Design review of a minibinder against a Bacillus peptide ABC transporter ATP-binding protein

The target was a peptide ABC transporter ATP-binding protein from Bacillus, or possibly one domain of it.

Target sequence: MKQKVQYDYLFEDELSKNVINDLGGQFKLIFDDFDKNGYLTIYQNKKELEMFLGNHVTTTELANEFTSDYFSTNKNYKVTYKSKPSLFNYERPRTVTKVKKGLFLVKQNDLILEFKYVPEIDGFRISEITYLK

Starting binder: GEALFQWLFERAVAWFARKGITLTEKQKEVARILIRLLLKNIPRQLRSAPLRPPDKLHASIFLIQRYLDSPQAKNGEDFDPYGFDFGFDFDLDQ

Predicted structure:
């Protein structure tokens, strides 16, 4: 598959603005997806949300941890928050720090997002979320 | 197909309406372009795994939100996909 070869080293030494905005913005969108009753509308259950996150936004491990820590299923099998974290806003400034090749920290206010290059998918994923408060 | 496109468009419009955002006719035109682009060419960021209909809806809404937040939309400019920051890597030439 041509895609893997093209991306193995394209982003490894550099975390682009578009990748930060894309992955961070998709995370924020999840928290904007509540109806008037406080339930997610795009995804009908926690497993669907976890699969989306792990497939496209985060590492698999973070997807599992995050959905377990922040979301619950009520008696009607609908997904709601246990708690609402600080949210990344791509319209606001942030600080990008390279820890090492393929590993970056993006800080905005009380939020730190860890971005890790994952060779198997030829791109970065959010691998850790830390809240400083 | 056309059924999926219409489903995505109707659901995306409804999603923004729930957030208090009534898309103008110009914004709806751009939304249709963005959704058709997504369905025609899966962006690089989303090719690592299959996209199910909810994933496509999520991506559609994200693209529309990126447009609404963009200088093009805020300044009332005509949509120019080559000057738009999608957040995704689309191949606009096919």
């Amino acid at each position: 598959m041509k895609q893997k070869v093209q991306y193995d080293y394209l982003f490894e030494d550099e975390l682009s603005k578009n990748v930060i905005n894309d992955l961070g913005g998709q995370f924020k969108l999840i928290f904007d997806d509540f109806d008037k009753n406080g339930y997610l509308t795009i995804y009908q259950n926690k497993k669907e949300l976890e699969m989306f996150l792990g497939n496209h936004v985060t590492t698999t491990e973070l997807a599992n941890e995050f959905t377990s820590d922040y979301f619950s299923t009520n008696k009607n099998y609908k997904v709601t928050y246990k708690s609402k974290p600080s949210l990344f806003n791509y319209e606001r400034p942030r600080t990008v720090t390279k820890v090492k090749k393929g590993l970056f920290l993006v800080k905005q206010n009380d939020l730190i997002l860890e971005f890790k290059y994952v060779p198997e998918i030829d791109g970065f994923r959010i691998s850790e979320i830390t809240y400083l408060k | 197909g056309e059924a999926l496109f219409q489903w995505l468009f109707e659901r995306a419009v409804a999603w923004f309406a729930r957030k208090g955002i009534t898309l103008t006719e110009k914004q709806k035109e751009v939304a249709r372009i963005l959704i058709r682009l997504l369905l025609k060419n899966i962006p690089r960021q989303l090719r690592s795994a299959p996209l199910r209909p909810p994933d496509k809806l999520h991506a559609s809404i994200f693209l529309i939100q990126r447009y609404l937040d963009s200088p093009q939309a805020k300044n009332g400019e005509d949509f120019d996909p080559y000057g738009f920051d999608f957040g995704f890597d689309f191949d606009l030439d096919q």

All structures and binding effects described here, however plausible, were computed rather than measured.

1. R66L, D69R and D89P together were predicted to reduce binding relative to the starting design, the first reference. Binder Arg66 had rested against target Tyr90, and leucine lost that contact. Binder Arg69 replaced a like-charge pairing with a salt bridge to target Glu91, but binder Lys74 lost its own bridge there, so one ion pair may simply have displaced another. Binder Pro89 gained a contact with target Tyr7. No single edit could be blamed, and all were dropped.

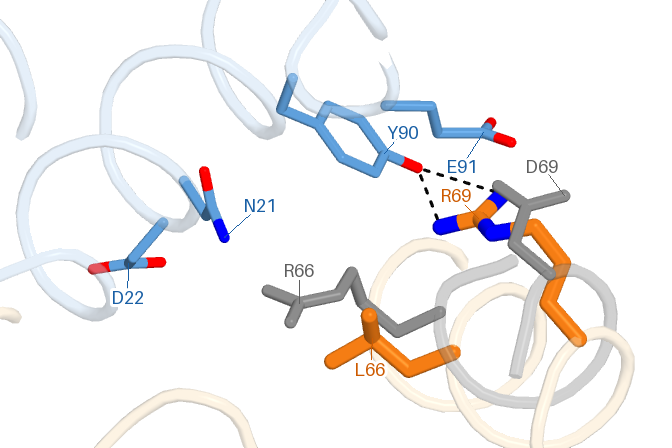
D69R and R66L near target Asn21, Asp22, Tyr90 and Glu91, with old side chains in gray, new ones in orange and target residues in blue. Only one of the repeated predictions is pictured each time, with dashes for its possible hydrogen bonds; the description keeps to bonds found in a majority of the models.

2. With F90Y, predicted affinity for the target improved. This binder loop position made no steady target contact with or without the added hydroxyl. Binder Phe62 gained packing against target Leu29 and Tyr90, suggesting an indirect effect, though the contacts did not show how it arose. This design became the reference.

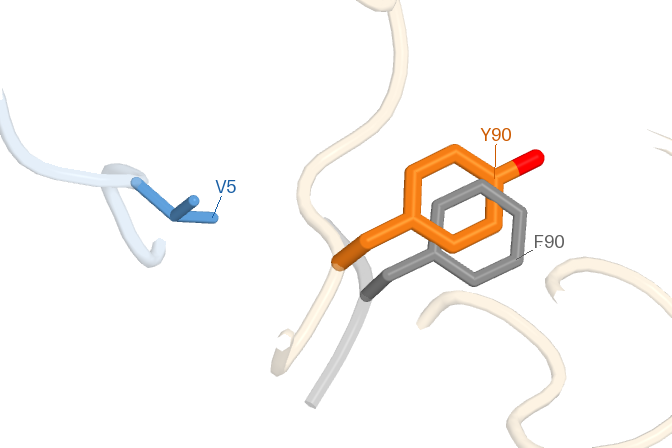
F90Y in the binder, shown with target Val5.

3. H58V, F62S and Y82W were tried together, and modelled binding dropped. In the binder's third helix, Val58 kept most of the histidine's packing but lost target Ile30 and the hydrogen bonds to target Gln26 and Tyr43. Binder Ser62 bonded to target Gln26 but gave up the ring's broad contact with target Asp22, Gly25, Leu29 and Tyr90. Binder position 82 had no steady contact either way. Shrinking the two helix residues probably left the interface underfilled, and the reference stood.

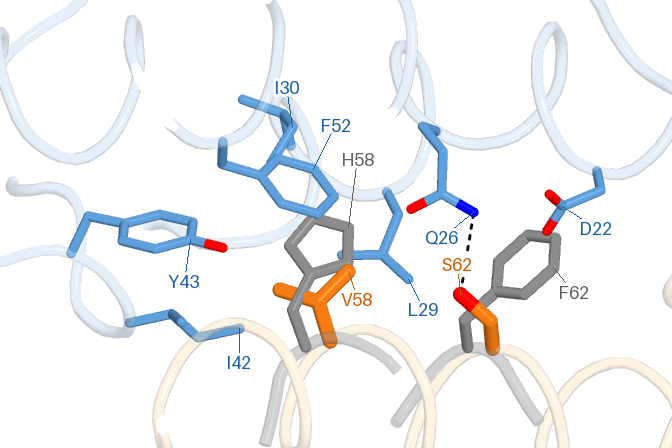
H58V and F62S among target Asp22, Gln26, Leu29, Ile30, Ile42, Tyr43 and Phe52.

4. P54Q likely favored complex formation, according to the model. Early in the binder's third helix, glutamine lay against target Tyr43 just as proline had. The gains appeared elsewhere: binder Arg44 formed a salt bridge and a hydrogen bond with target Asp122, and binder Arg52 packed against target Glu48. Removing proline's backbone constraint may have let the preceding loop settle better. The edit was carried forward.

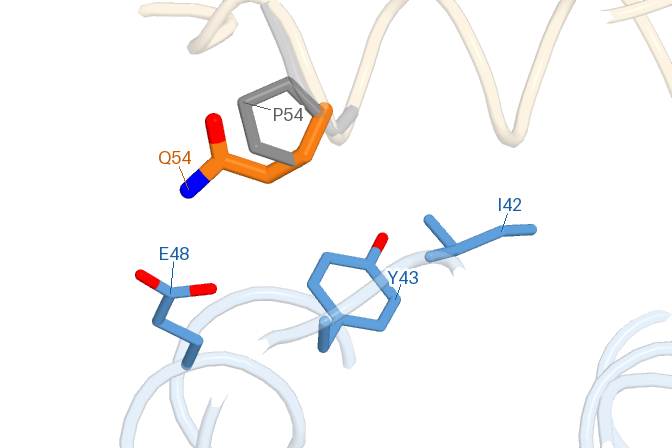
P54Q beside target Ile42, Tyr43 and Glu48.

5. The S48T design looked like a wash in the prediction. Threonine preserved the hydroxyl at this binder loop position, along with the hydrogen bond to target Arg125 and the packing against target Ile121. The bond to the backbone of target Asn55 disappeared, as did the contact between binder Leu46 and target His56, at no evident net cost. The reference was unchanged.

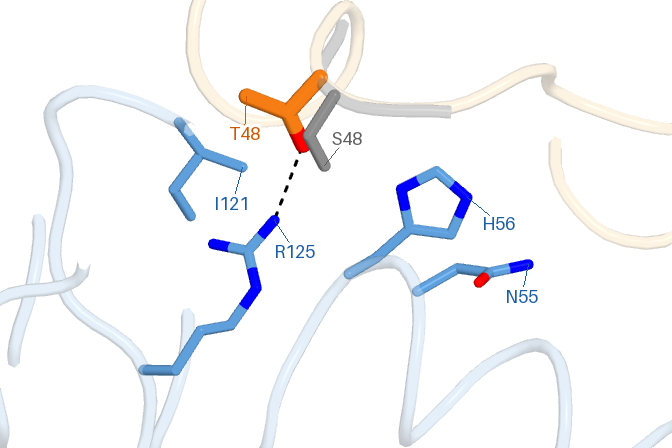
S48T with target Asn55, His56, Ile121 and Arg125.

6. Predicted engagement of the target by the F88M design stayed about the same. Both phenylalanine and methionine at this binder loop position lay against target Asp22, so the contact apparently did not need an aromatic ring. The edit was not kept.

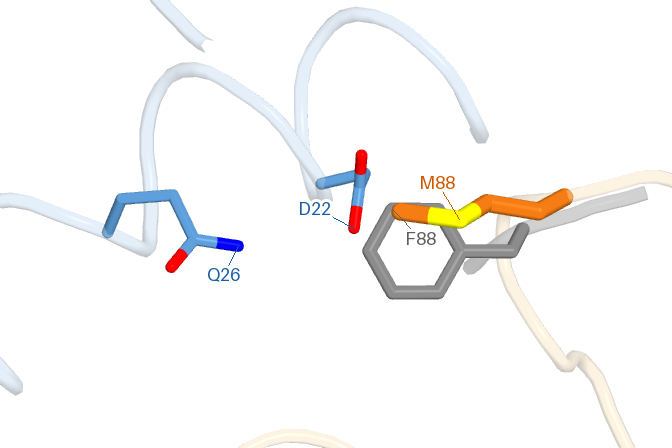
F88M near target Asp22 and Gln26.

7. Q45Y, S48T and P81L together were predicted to enhance binding. Binder Gln45 had offered only a backbone hydrogen bond to target Arg125. Tyrosine kept it, packed against target Asp22 and Leu23, and hydrogen-bonded to target Gln26. Binder Thr48 matched serine's contacts, position 81 made no steady contact, and binder Asp85 gained a bond to target Asn18. A ring with a polar tip plausibly suited this mixed patch, making Q45Y the likeliest contributor, although it was not isolated. All three edits entered the reference.

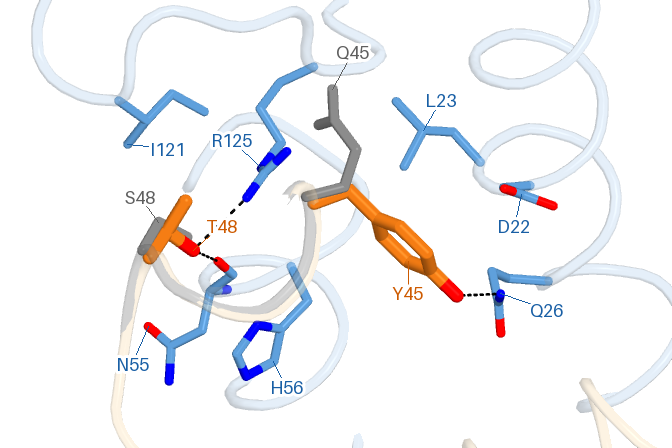
Q45Y and S48T with target Asp22, Leu23, Gln26, Asn55, His56, Ile121 and Arg125.

8. With W15Y, Y45E and Y82D, predicted affinity worsened sharply. In the binder's first helix, Tyr15 bonded to the backbone of target Asp32 but lost tryptophan's packing against target Leu29 and Asp32 and its hydrogen bond to target Asp33. Binder Glu45 retained only the backbone bond to target Arg125, and binder Asp82 lost target Gln3. Binder His58 also lost its bond to target Tyr43 and its contact with Ile30. Weakening several patches at once could explain the size of the drop. The edits were discarded.

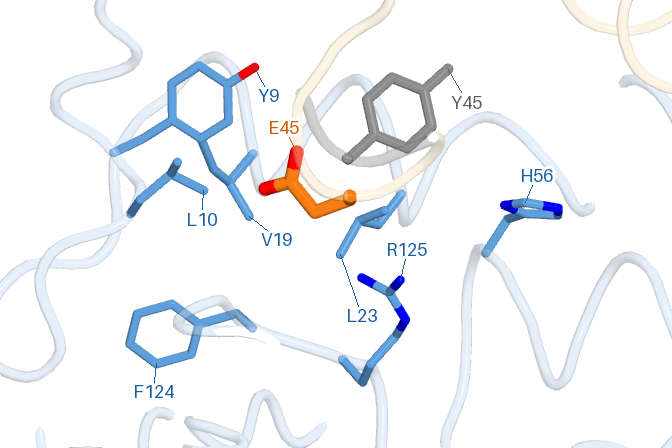
Y45E with surrounding target residues, including Val19, Leu23, His56, Phe124 and Arg125.

9. Y82Q was tried, and modelled binding held steady. The binder loop lost tyrosine's contact with target Gln3, while binder Lys19 gained a hydrogen bond to the backbone of target Phe34. The contact near the target's N-terminus seemed dispensable. The reference stood.

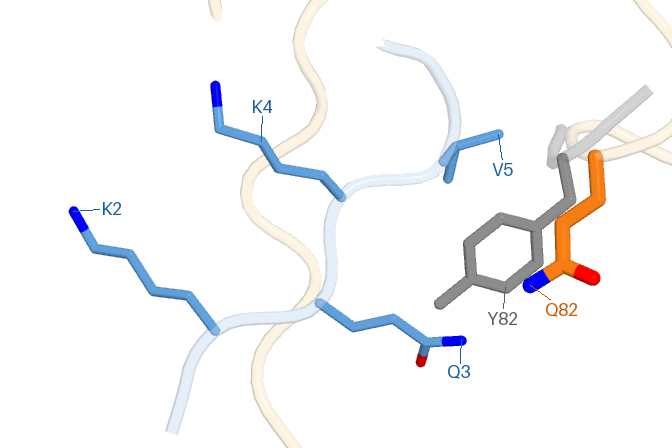
Y82Q near target Lys2, Gln3, Lys4 and Val5.

10. G87I was computed to leave complex formation essentially unaffected. Binder Gly87 had only grazed target Tyr7, and isoleucine found no steady partner for its hydrophobic bulk. The nearby bond from binder Asp85 to target Asn18 was lost without a clear penalty. The edit was set aside.

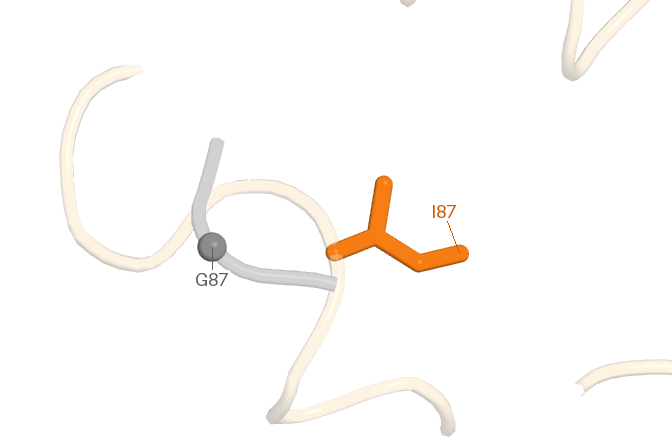
G87I, with the old binder laid onto the new pose and no target residue close enough to draw.

11. The R44E design looked like a step backward in the prediction. Binder Arg44 had formed a salt bridge from its loop to target Asp122, whereas glutamate made no steady contact. With no other contact changing, the likely cause was the loss of a positive charge facing that carboxylate. Arginine was retained.

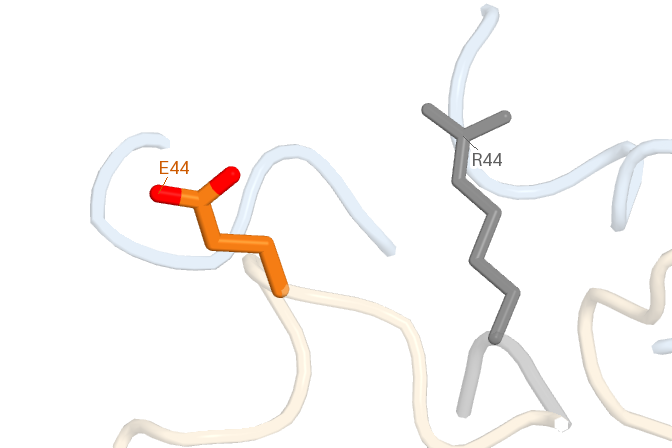
R44E, with the old binder overlaid on the new pose and no target residue within drawing range.

12. Modelled engagement of the target by the G87L design persisted largely unchanged. Like isoleucine, leucine gave up glycine's faint contact with target Tyr7 and found no replacement. Binder Asp85 now bonded to target Asn18 through its backbone, and binder Asp89 came near the like-charged target Asp22. Bulk again seemed to offer nothing here, and glycine stayed.

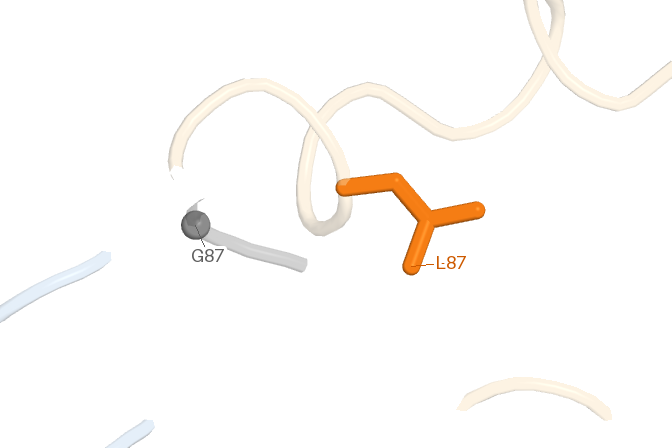
G87L, with the old binder superposed on the new pose and no target residue near enough to show.

13. R66P was predicted to reduce binding. Binder Arg66 had formed a salt bridge with target Asp22 and packed against target Tyr90, whereas proline only brushed that tyrosine. Binder Asp69 lost its hydrogen bond to target Tyr90, binder His58 its packing against target Tyr43, and binder Tyr45 its backbone bond to target Arg125. Proline cannot donate a helical hydrogen bond, so it may have distorted the third helix besides removing the charge. The edit was dropped.

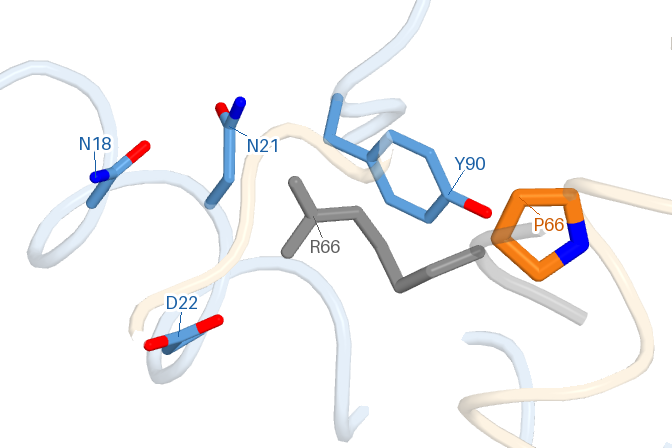
R66P near target Asn18, Asn21, Asp22 and Tyr90.

14. With Y45Q, Q54E and Y82E, predicted affinity worsened. Restoring binder Gln45 removed the contacts with target Asp22, Leu23 and Gln26. Binder Glu54 still touched target Tyr43 but placed a negative charge near target Glu48, and binder Glu82 left target Gln3 and scarcely reached Lys4. Since Y82Q had been neutral, the missing ring at binder position 45 and repulsion at 54 were the likelier causes, in unknown shares. The reference stood.

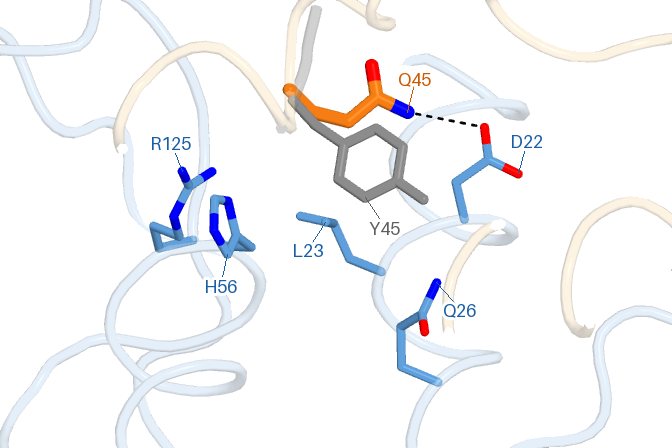
Y45Q with target Asp22, Leu23, Gln26, His56 and Arg125.

15. F62Y was tried, and binding held steady in the model. The binder's ring kept its packing against target Asp22, Gly25, Gln26, Leu29 and Tyr90, and added a hydrogen bond to the backbone of target Asn21. That bond may only have repaid the cost of taking the hydroxyl out of water. Phenylalanine stayed.

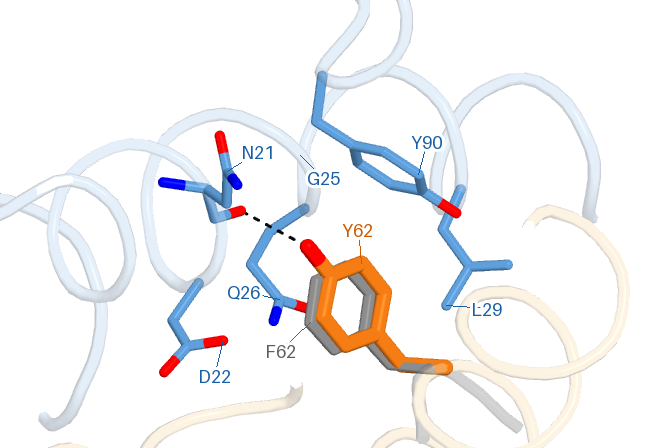
F62Y among target Asn21, Asp22, Gly25, Gln26, Leu29 and Tyr90.

16. A49I likely disfavored complex formation, according to the model. Binder Ala49 had touched target Asn55, and isoleucine reached target His56 as well. However, binder Tyr45 lost its backbone bond to target Arg125, and binder Thr48 lost its bond to the backbone of target Asn55. The branched side chain probably nudged the loop out of position. The edit was not kept.

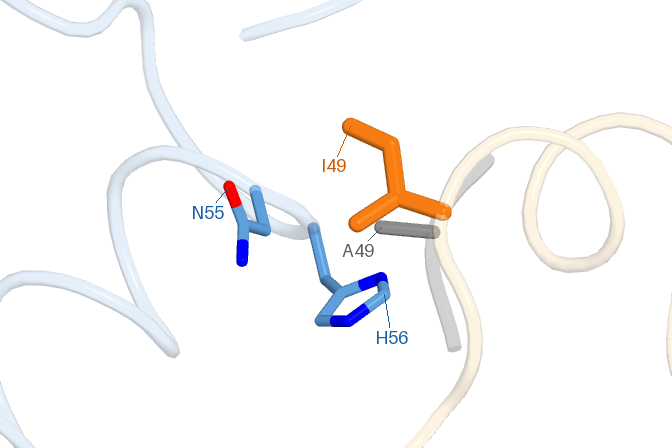
A49I beside target Asn55 and His56.

17. The F84N design looked about even with the reference in the prediction. Neither residue at this binder loop position contacted the target steadily, which fitted its tolerance of so different a side chain. Binder Lys19 gained a bond to the backbone of target Phe34 without evident benefit. The reference was unchanged.

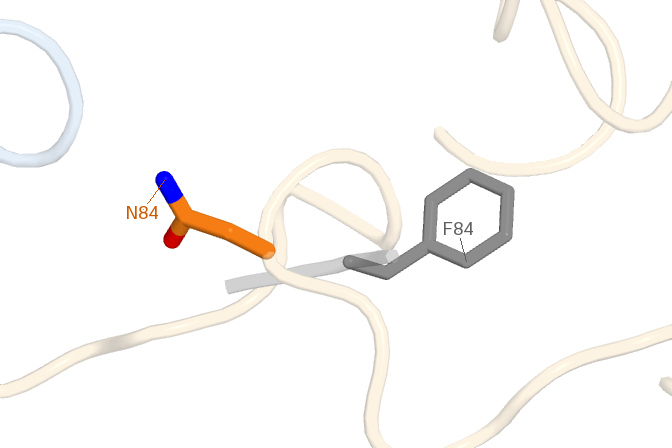
F84N, with the old binder laid onto the new pose and no target residue close enough to draw.

18. Predicted engagement of the target by the Y82D design remained about the same. Binder Asp82 lost tyrosine's contact with target Gln3, as glutamine had, and was not kept. This suggested that the large drop in design 8 came mainly from W15Y, Y45E or both.

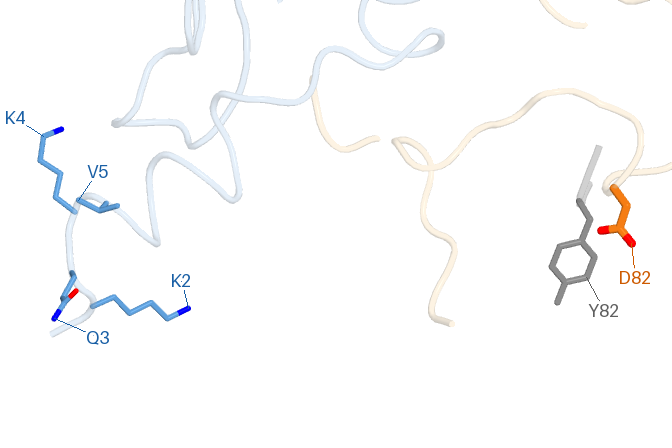
Y82D near target Lys2, Gln3, Lys4 and Val5.

Design 7 was the best overall, carrying Q45Y, S48T, P54Q, P81L and F90Y. It was predicted to bind far better than the starting design, and its interface was modelled with confidence.

Final binder: GEALFQWLFERAVAWFARKGITLTEKQKEVARILIRLLLKNIPRYLRTAPLRPQDKLHASIFLIQRYLDSPQAKNGEDFDLYGFDFGFDYDLDQ

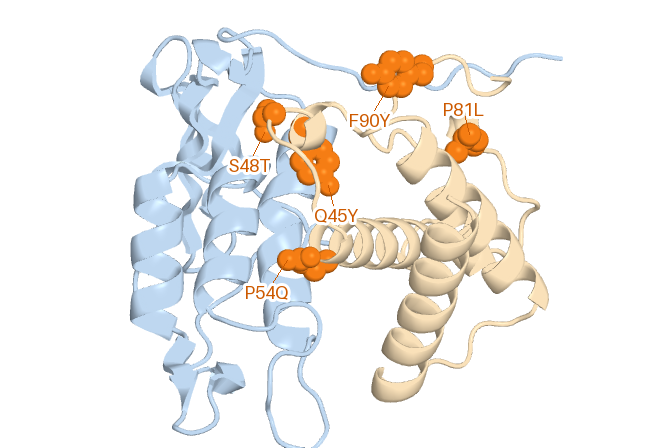
The whole final complex, with the target in pale blue, the binder in pale orange and side chains that differ from the start as orange spheres.

The predictions favored large rings against the target helix spanning Asp22 to Ile30. These were binder Tyr45, which combined packing with a hydrogen bond, binder His58, which bonded to target Gln26 and Tyr43, and phenylalanine or tyrosine at binder position 62. Binder Trp15 extended this surface to target Asp32 and Asp33. Designs that shrank these residues fared worse, though each carried several edits, so the individual contributions remained inferred.

Around that core, the predictions favored arginine at binder positions 44 and 66, facing target Asp122 and Asp22 respectively. They also preferred a small residue at binder position 49 and glutamine over proline at 54, while serine and threonine served about equally at 48. Binder Tyr90 helped without a steady target contact, and single edits at binder positions 82, 84, 87 and 88 made little difference. The changes to avoid were a negative charge at binder position 44 and probably at 45 or 54, proline at 66, and added bulk at 49, where extra packing came with the loss of the loop's hydrogen bonds.